A binder at this site on an SCO family protein from a Myxococcales bacterium faces a mixed surface. Greasy side chains, which favor burial, lie beside glutamates and arginines, which need water or a polar partner.

The target sequence is: MIPLLWLACAEQPPTVTAPVTPPVGEEAAAPSMYELEVPLTASDGTATTLDVHRGHPVLVSMFYASCHSACPMLVQKVRAFEETLDDPTRADLRVLLVSLDPARDDPAALQEAAQRYGADPARWVLAVPPEDRVRELAAVMGIQYRPGADGEIHHTSTLVLLDADGHPIARSEGADGSTESLRSALVELGS

The starting binder, a 64-residue miniprotein, is: QRYRFTEEEARRFWNFLKSFGPYEIFKDDEENFKEFYEYVKKNYPEYKSYSLNERVRLFLKFLQ

The two are predicted to dock like this:
């Protein structure tokens, strides 16, 4: 028979405790777009992720390869913006265009679009997500889209500027809208 | 990458989405945030942690 007193003493030595619950009010890191787990296939057929440009500022938007009006205008807006930057800033800036239309946008379609856009493969990535992830990514980016006639997709033309860790720091609306907010944010990032 | 969906984290997530786009729901920001957080409390237990993907899916359901 073991005395109850000795059982209590035998349990005194602490073991490694359960995982610590974070305190209420502890500062949490701001969400990053790179925390959104979306597998991508790049135009060269390679597997990548939304963080393909981590370590660099990134302009991100959504498009689809058979878009013949709004997407070329958006791309021209990006290229014109790049030309307003000094050489070090332009060389550091990256571009990520993610397809809204995985059913039609295979790597060959994306490669043809990249050539049509004159996209610099050193700084630009065109990629496609799985079909079931398009809505999630569009929701985060604030891109609204809906099907139109004859295989068209009507969508907002939004550019989002991310910092090196994937936090949104500026945006520009419309295929021909001002890019001044993007330039101001890049200048502040460099400070 | 995973956080508890406390009121403080729900506000950070709400502001994160707001920084990206002009969803109609952000026009009445404080009232609609209160409704969103009541939805979070009802549907997502406070003691668990959630990925950004899971929080985005909850937000999309809330919009329905």
């Amino acid at each position: 028979m073991i005395p109850l007193l000795w059982l209590a003493c035998a349990e005194q030595p602490p073991t490694v405790t359960a995982p610590v619950t974070p305190p209420v009010g502890e500062e949490a890191a701001a969400p990053s777009m790179y925390e959104l787990e979306v597998p991508l296939t790049a135009s060269d057929g390679t597997a990548t992720t939304l963080d393909v440009h981590r370590g660099h500022p990134v302009l991100v938007s959504m498009f689809y390869a058979s878009c013949h009006s709004a997407c070329p205008m958006l791309v021209q807006k990006v290229r014109a913006f790049e030309e307003t930057l000094d050489d070090p800033t332009r060389a550091d800036l990256r571009v990520l265009l993610v397809s809204l239309d995985p059913a039609r946008d295979d790597p060959a379609a994306l490669q043809e679009a990249a050539q049509r856009y004159g996209a610099d493969p050193a700084r630009w990535v065109l990629a496609v997500p799985p079909e079931d992830r398009v809505r999630e990514l569009a929701a985060v980016m604030g891109i609204q889209y809906r099907p139109g006639a004859d295989g068209e997709i009507h969508h907002t033309s939004t550019l989002v500027l991310l910092d090196a860790d994937g936090h949104p720091i500026a945006r520009s609306e419309g295929a021909d809208g001002s890019t001044e907010s993007l330039r101001s944010a890049l200048v502040e990032l460099g400070s | 990458q995973r956080y508890r969906f406390t009121e403080e984290e729900a506000r950070r997530f709400w502001n994160f989405l707001k920084s990206f786009g002009p969803y109609e729901i952000f026009k009445d920001d404080e009232e609609n945030f209160k409704e969103f957080y009541e939805y979070v409390k009802k549907n997502y237990p406070e003691y668990k942690s959630y990925s950004l993907n899971e929080r985005v899916r909850l937000f999309l359901k809330f919009l329905q």

Nothing here is measured: the structures are models, and every statement about binding rests on a computed assessment of the interface. Each mutant is compared with its parent, the best design up to that point.

What happens when L60A shortens a leucine in the binder's third helix? Predicted binding is reduced. L60 rests against the target's R135 and A139, and the mutant has no reliable docked model. Alanine is probably too short to cover that patch, so leucine stays.

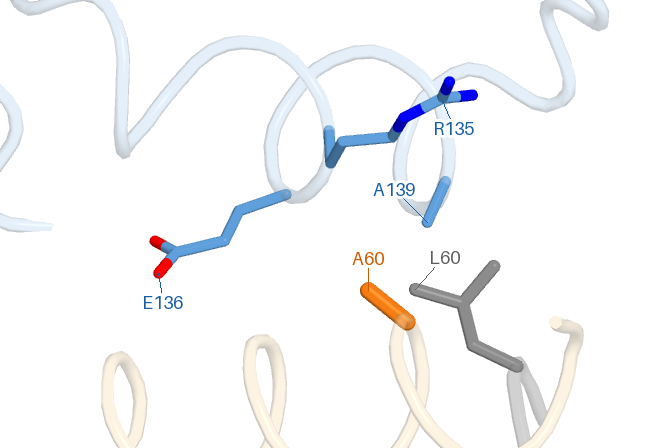
L60A near target R135, E136 and A139, with the old side chain gray, the new one orange and target residues blue. Dashes in these pictures mark polar contacts in a single prediction; a bond that most other predictions lack is treated as absent in the text.

How does R57A, one turn earlier, fare? Computed binding goes down, and the binder cannot be placed with confidence. R57 forms a salt bridge with the target's E136, though it also sits near the positive R133. Losing the bridge seems to cost more than easing that repulsion returns.

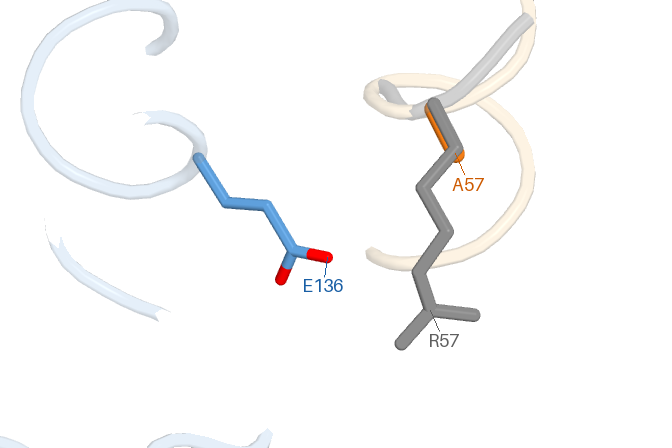
R57A laid onto the parent's pose, beside target E136.

What does N53Y do in the same helix? It brings a large predicted loss. N53 lies against the target's L36 and E37, hydrogen bonding to the E37 backbone and to E136. No dependable pose emerges for tyrosine, whose ring may be too bulky for a spot that suits a small amide.

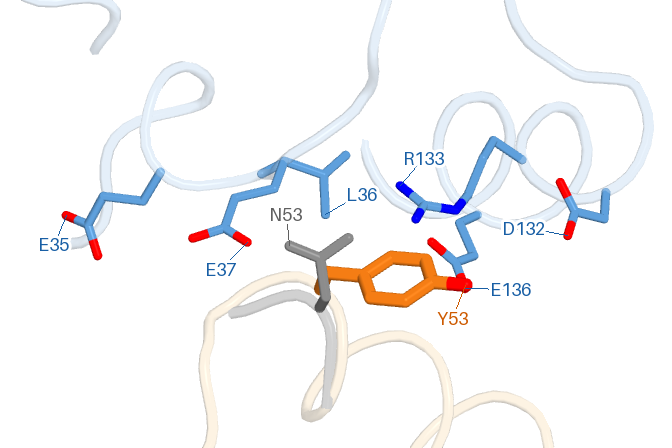
N53Y laid onto the parent's pose, among target L36, E37 and E136.

And L52M, next door? Predicted binding is improved, and this mutant becomes the parent. Leucine touches the target's P31, E35 and L36; methionine keeps the last two, with P31 contact varying between models. Its flexible, unbranched chain may fit better, though the contacts alone do not explain the gain.

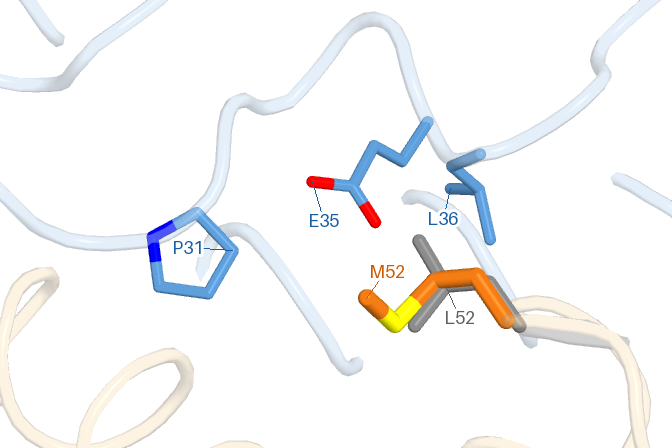
L52M with target P31, E35 and L36, the old binder laid onto the new pose.

What follows from F20M in the first helix? Computed binding goes up, so the mutation is kept. Like phenylalanine, methionine nestles among the target's M33, V140, M141, V160 and P168, and it also reaches L162. The pose shifts: binder K18 now supplies a backbone hydrogen bond to target R171, while binder N53 loses its bond to E136. A pliable chain may suit this hydrophobic pocket better than a rigid ring.

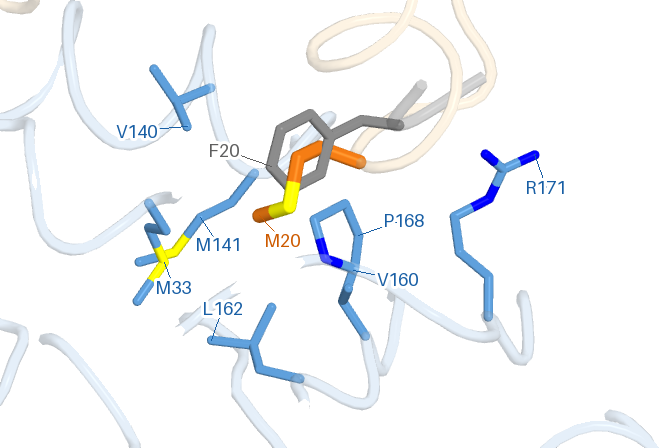
F20M among target M33, V140, M141, V160, L162 and P168.

What if R4F, F16A and R57H arrive together? They are expected to hurt badly, and no credible pose remains. In the parent, R4 bonds to the backbone of target V20, F16 covers target P31, S32, M33, V140 and P168, and R57 pairs with E136. With all three altered, the blame cannot be divided.

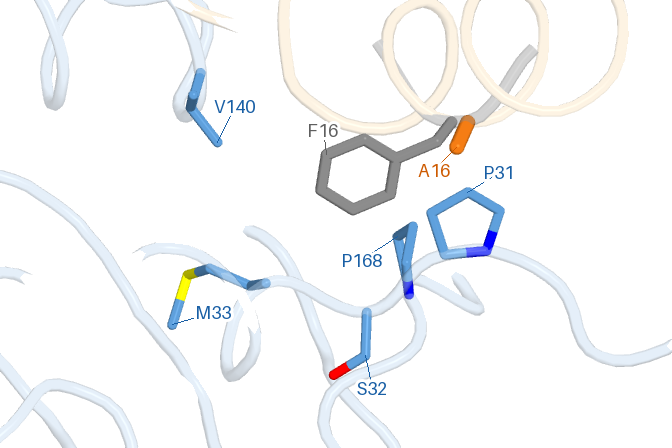
F16A laid onto the parent's pose, with target P31, S32, M33, V140 and P168.

How does M52I compare with the parent? Predicted binding falls sharply. Methionine lies along the target's P31, E35 and L36, whereas the isoleucine mutant has no trustworthy placement. Since leucine also docks, greasiness alone seems insufficient; isoleucine branches right beside the backbone, which may crowd the fit or strain the helix.

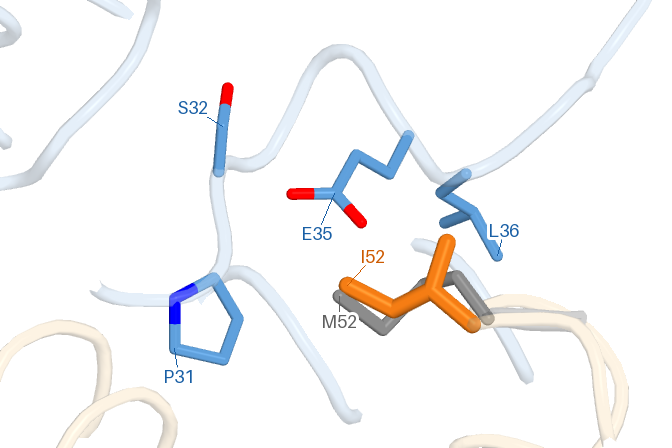
M52I laid onto the parent's pose, near target P31, E35 and L36.

What comes of combining F16I, M20W and N53Y? The predicted loss is large, with docking left uncertain. Isoleucine offers less surface than F16 for the target's P31 region, and tryptophan may overfill the pocket by V140. But N53Y is already very costly alone, so little can be concluded about the other two.

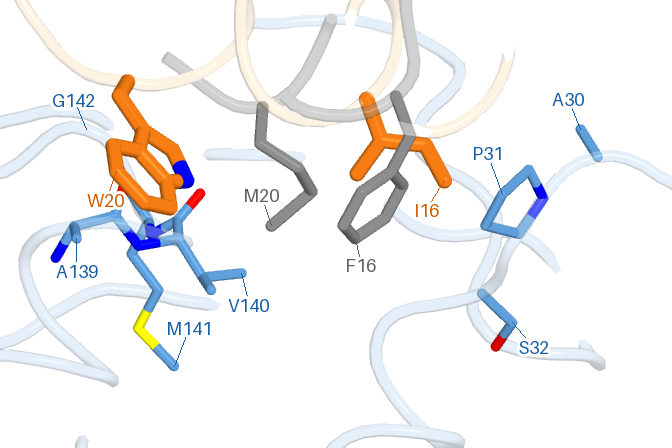
M20W and F16I laid onto the parent's pose, near target P31, S32, V140 and M141.

What about F13Y in the first helix, with P22A in the following loop? Computed binding drops steeply. Y13 presses on the target's P31, which phenylalanine only grazes, and position 22 trades target E173 for V140. The pose shifts, binder Y23 loses its bond to the A139 backbone, and binder E24 approaches the like-charged E173. That repulsion may contribute, but neither mutation is isolated.

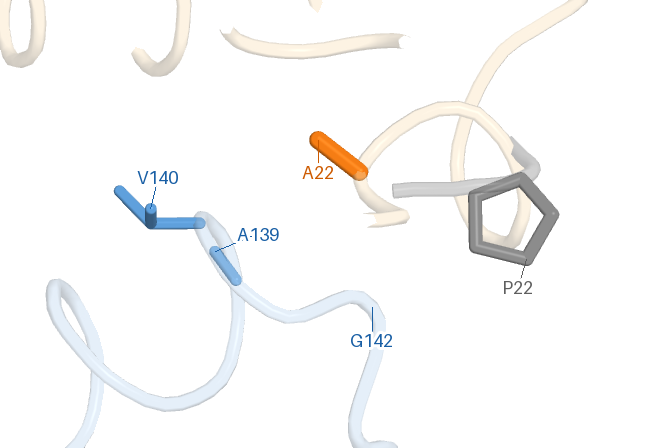
P22A near target A139, V140 and G142, the old binder laid onto the new pose.

What does F16M do by itself? Predicted binding is greatly reduced. Methionine still touches the target's P31, S32 and P168 but lets go of M33 and V140. The broad ring apparently spans this patch as a slender chain cannot, so a swap that helps at position 20 does not transfer one turn away.

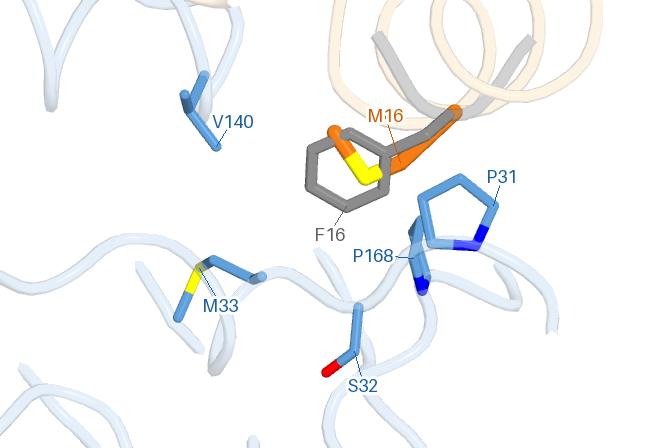
F16M with target P31, S32, M33, V140 and P168.

Where do R12A and Y50P lead? They give a predicted gain and are both carried forward. A12 touches the target's P31 just as arginine does, loop position 50 has no lasting target contact either way, and binder M52 slips off P31. The contacts offer no explanation, although proline might stiffen the approach to the third helix.

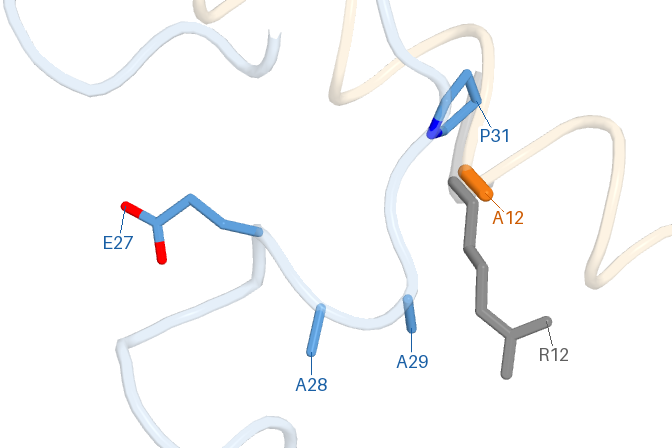
R12A near target E27, A28, A29 and P31.

What happens when P22A, Y23L and E24K rewrite the loop after the first helix? Computed binding rises, making this the new parent. A22 settles on the target's V140, while L23 gives up tyrosine's contacts with A139 and G142. Unlike the unengaged glutamate, K24 forms a salt bridge with target E173 and hydrogen bonds to T158 and the G142 backbone. The charge reversal is a plausible cause, but the credit belongs to the set.

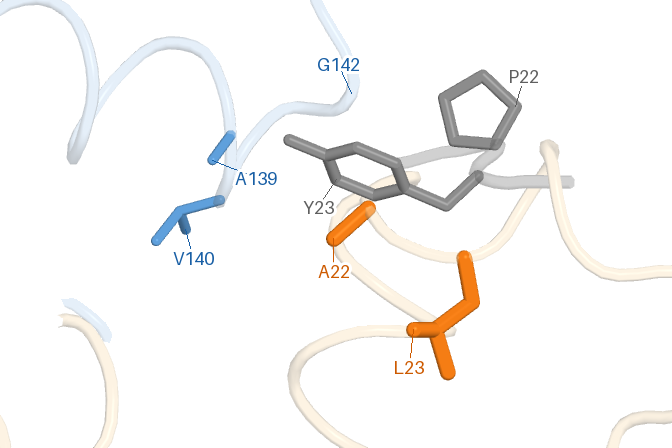
P22A and Y23L near target A139, V140 and G142, the old binder laid onto the new pose.

How do E9K, F16Q and K18E fare as a group? Predicted binding suffers heavily, and no firm pose is found. E9 has no consistent target partner and K18 only brushes target R171. That makes the polar replacement of F16 on its largely hydrophobic patch the likeliest suspect, though the two charge reversals could also matter.

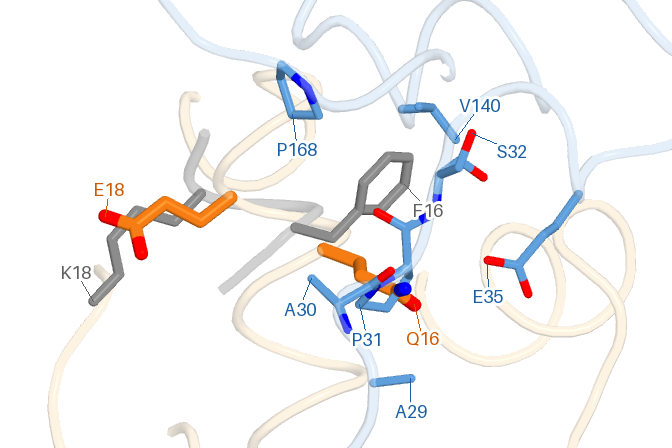
F16Q and K18E laid onto the parent's pose, near target P31, S32, V140 and P168.

What is the effect of A22G? Predicted binding is essentially unchanged, and the parent stays. Alanine's packing against the target's V140 gives way to a hydrogen bond between the two backbones, and binder K18 regains its bond to target R171. These exchanges may roughly balance.

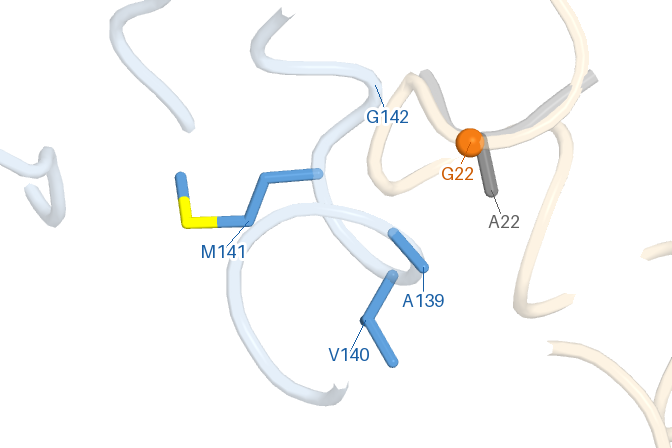
A22G beside target A139, V140, M141 and G142.

And E9S paired with F16Q? Computed binding goes down. S9 bonds to the backbone of target E27, and Q16 to that of P31 while touching A30 and P168. However, the pose shifts and the ring's contacts with S32, M33 and V140 vanish. New hydrogen bonds apparently do not repay the lost packing.

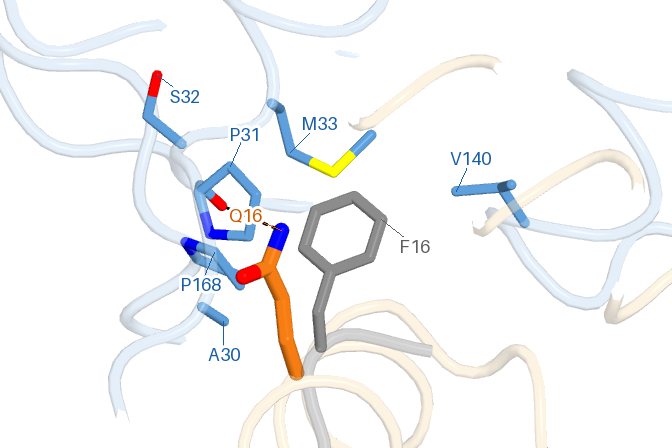
F16Q with target A30, P31, S32, M33, V140 and P168.

What results from A22Q with R57W? The pair is expected to hurt. Q22 leans on the target's A139 and G142 instead of V140, and binder K24 loses its hold on G142. Tryptophan abandons the salt bridge to target E136 and finds no stable replacement. Either mutation could be responsible.

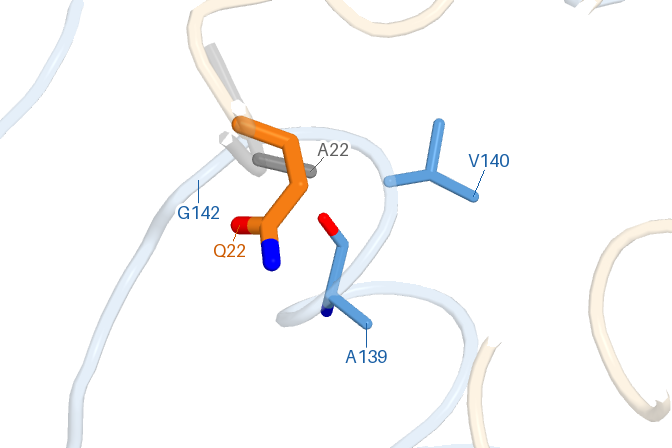
A22Q near target A139, V140 and G142.

How about D29P, S51T and R57Q together? Computed binding stays about level, so the parent is retained. Neither position 29 nor 51 engages the target steadily, before or after. Q57 hydrogen bonds to target E136 without placing a positive charge near R133. This suggests that a polar partner for E136 may suffice, something alanine and tryptophan do not supply here.

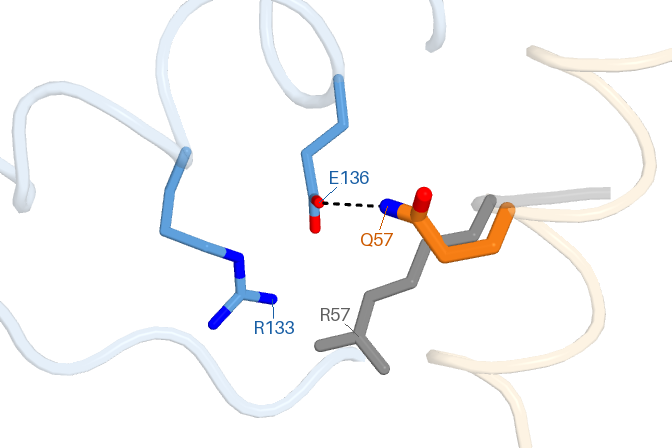
R57Q beside target R133 and E136.

The best design overall carries R12A, F20M, P22A, Y23L, E24K, Y50P and L52M. Its interface is modelled with confidence, and its predicted binding is far better than that of the start.

Its sequence is: QRYRFTEEEARAFWNFLKSMGALKIFKDDEENFKEFYEYVKKNYPEYKSPSMNERVRLFLKFLQ

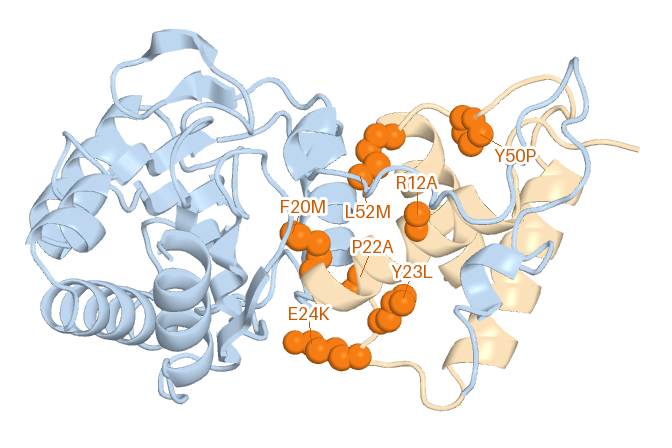
The whole final complex, with the target pale blue, the binder pale orange and side chains that differ from the start as orange spheres.

For this target, the predictions favor a hydrophobic center on the binder: phenylalanine at 16 spanning the target's P31, M33, V140 and P168, and methionine at 20 beside V140 and V160. Along the third helix, they favor methionine at 52 against target E35 and L36, and leucine at 60 against R135, with V56 covering the ground between.

Around that center, they favor polar partners: asparagine at 53 for the target's E37 backbone, arginine or perhaps glutamine at 57 for E136, and, as part of the rewritten loop, lysine at 24 facing E173 with a small residue at 22. They argue against giving up the ring at 16, putting isoleucine at 52 or tyrosine at 53, and trimming 57 or 60 to alanine.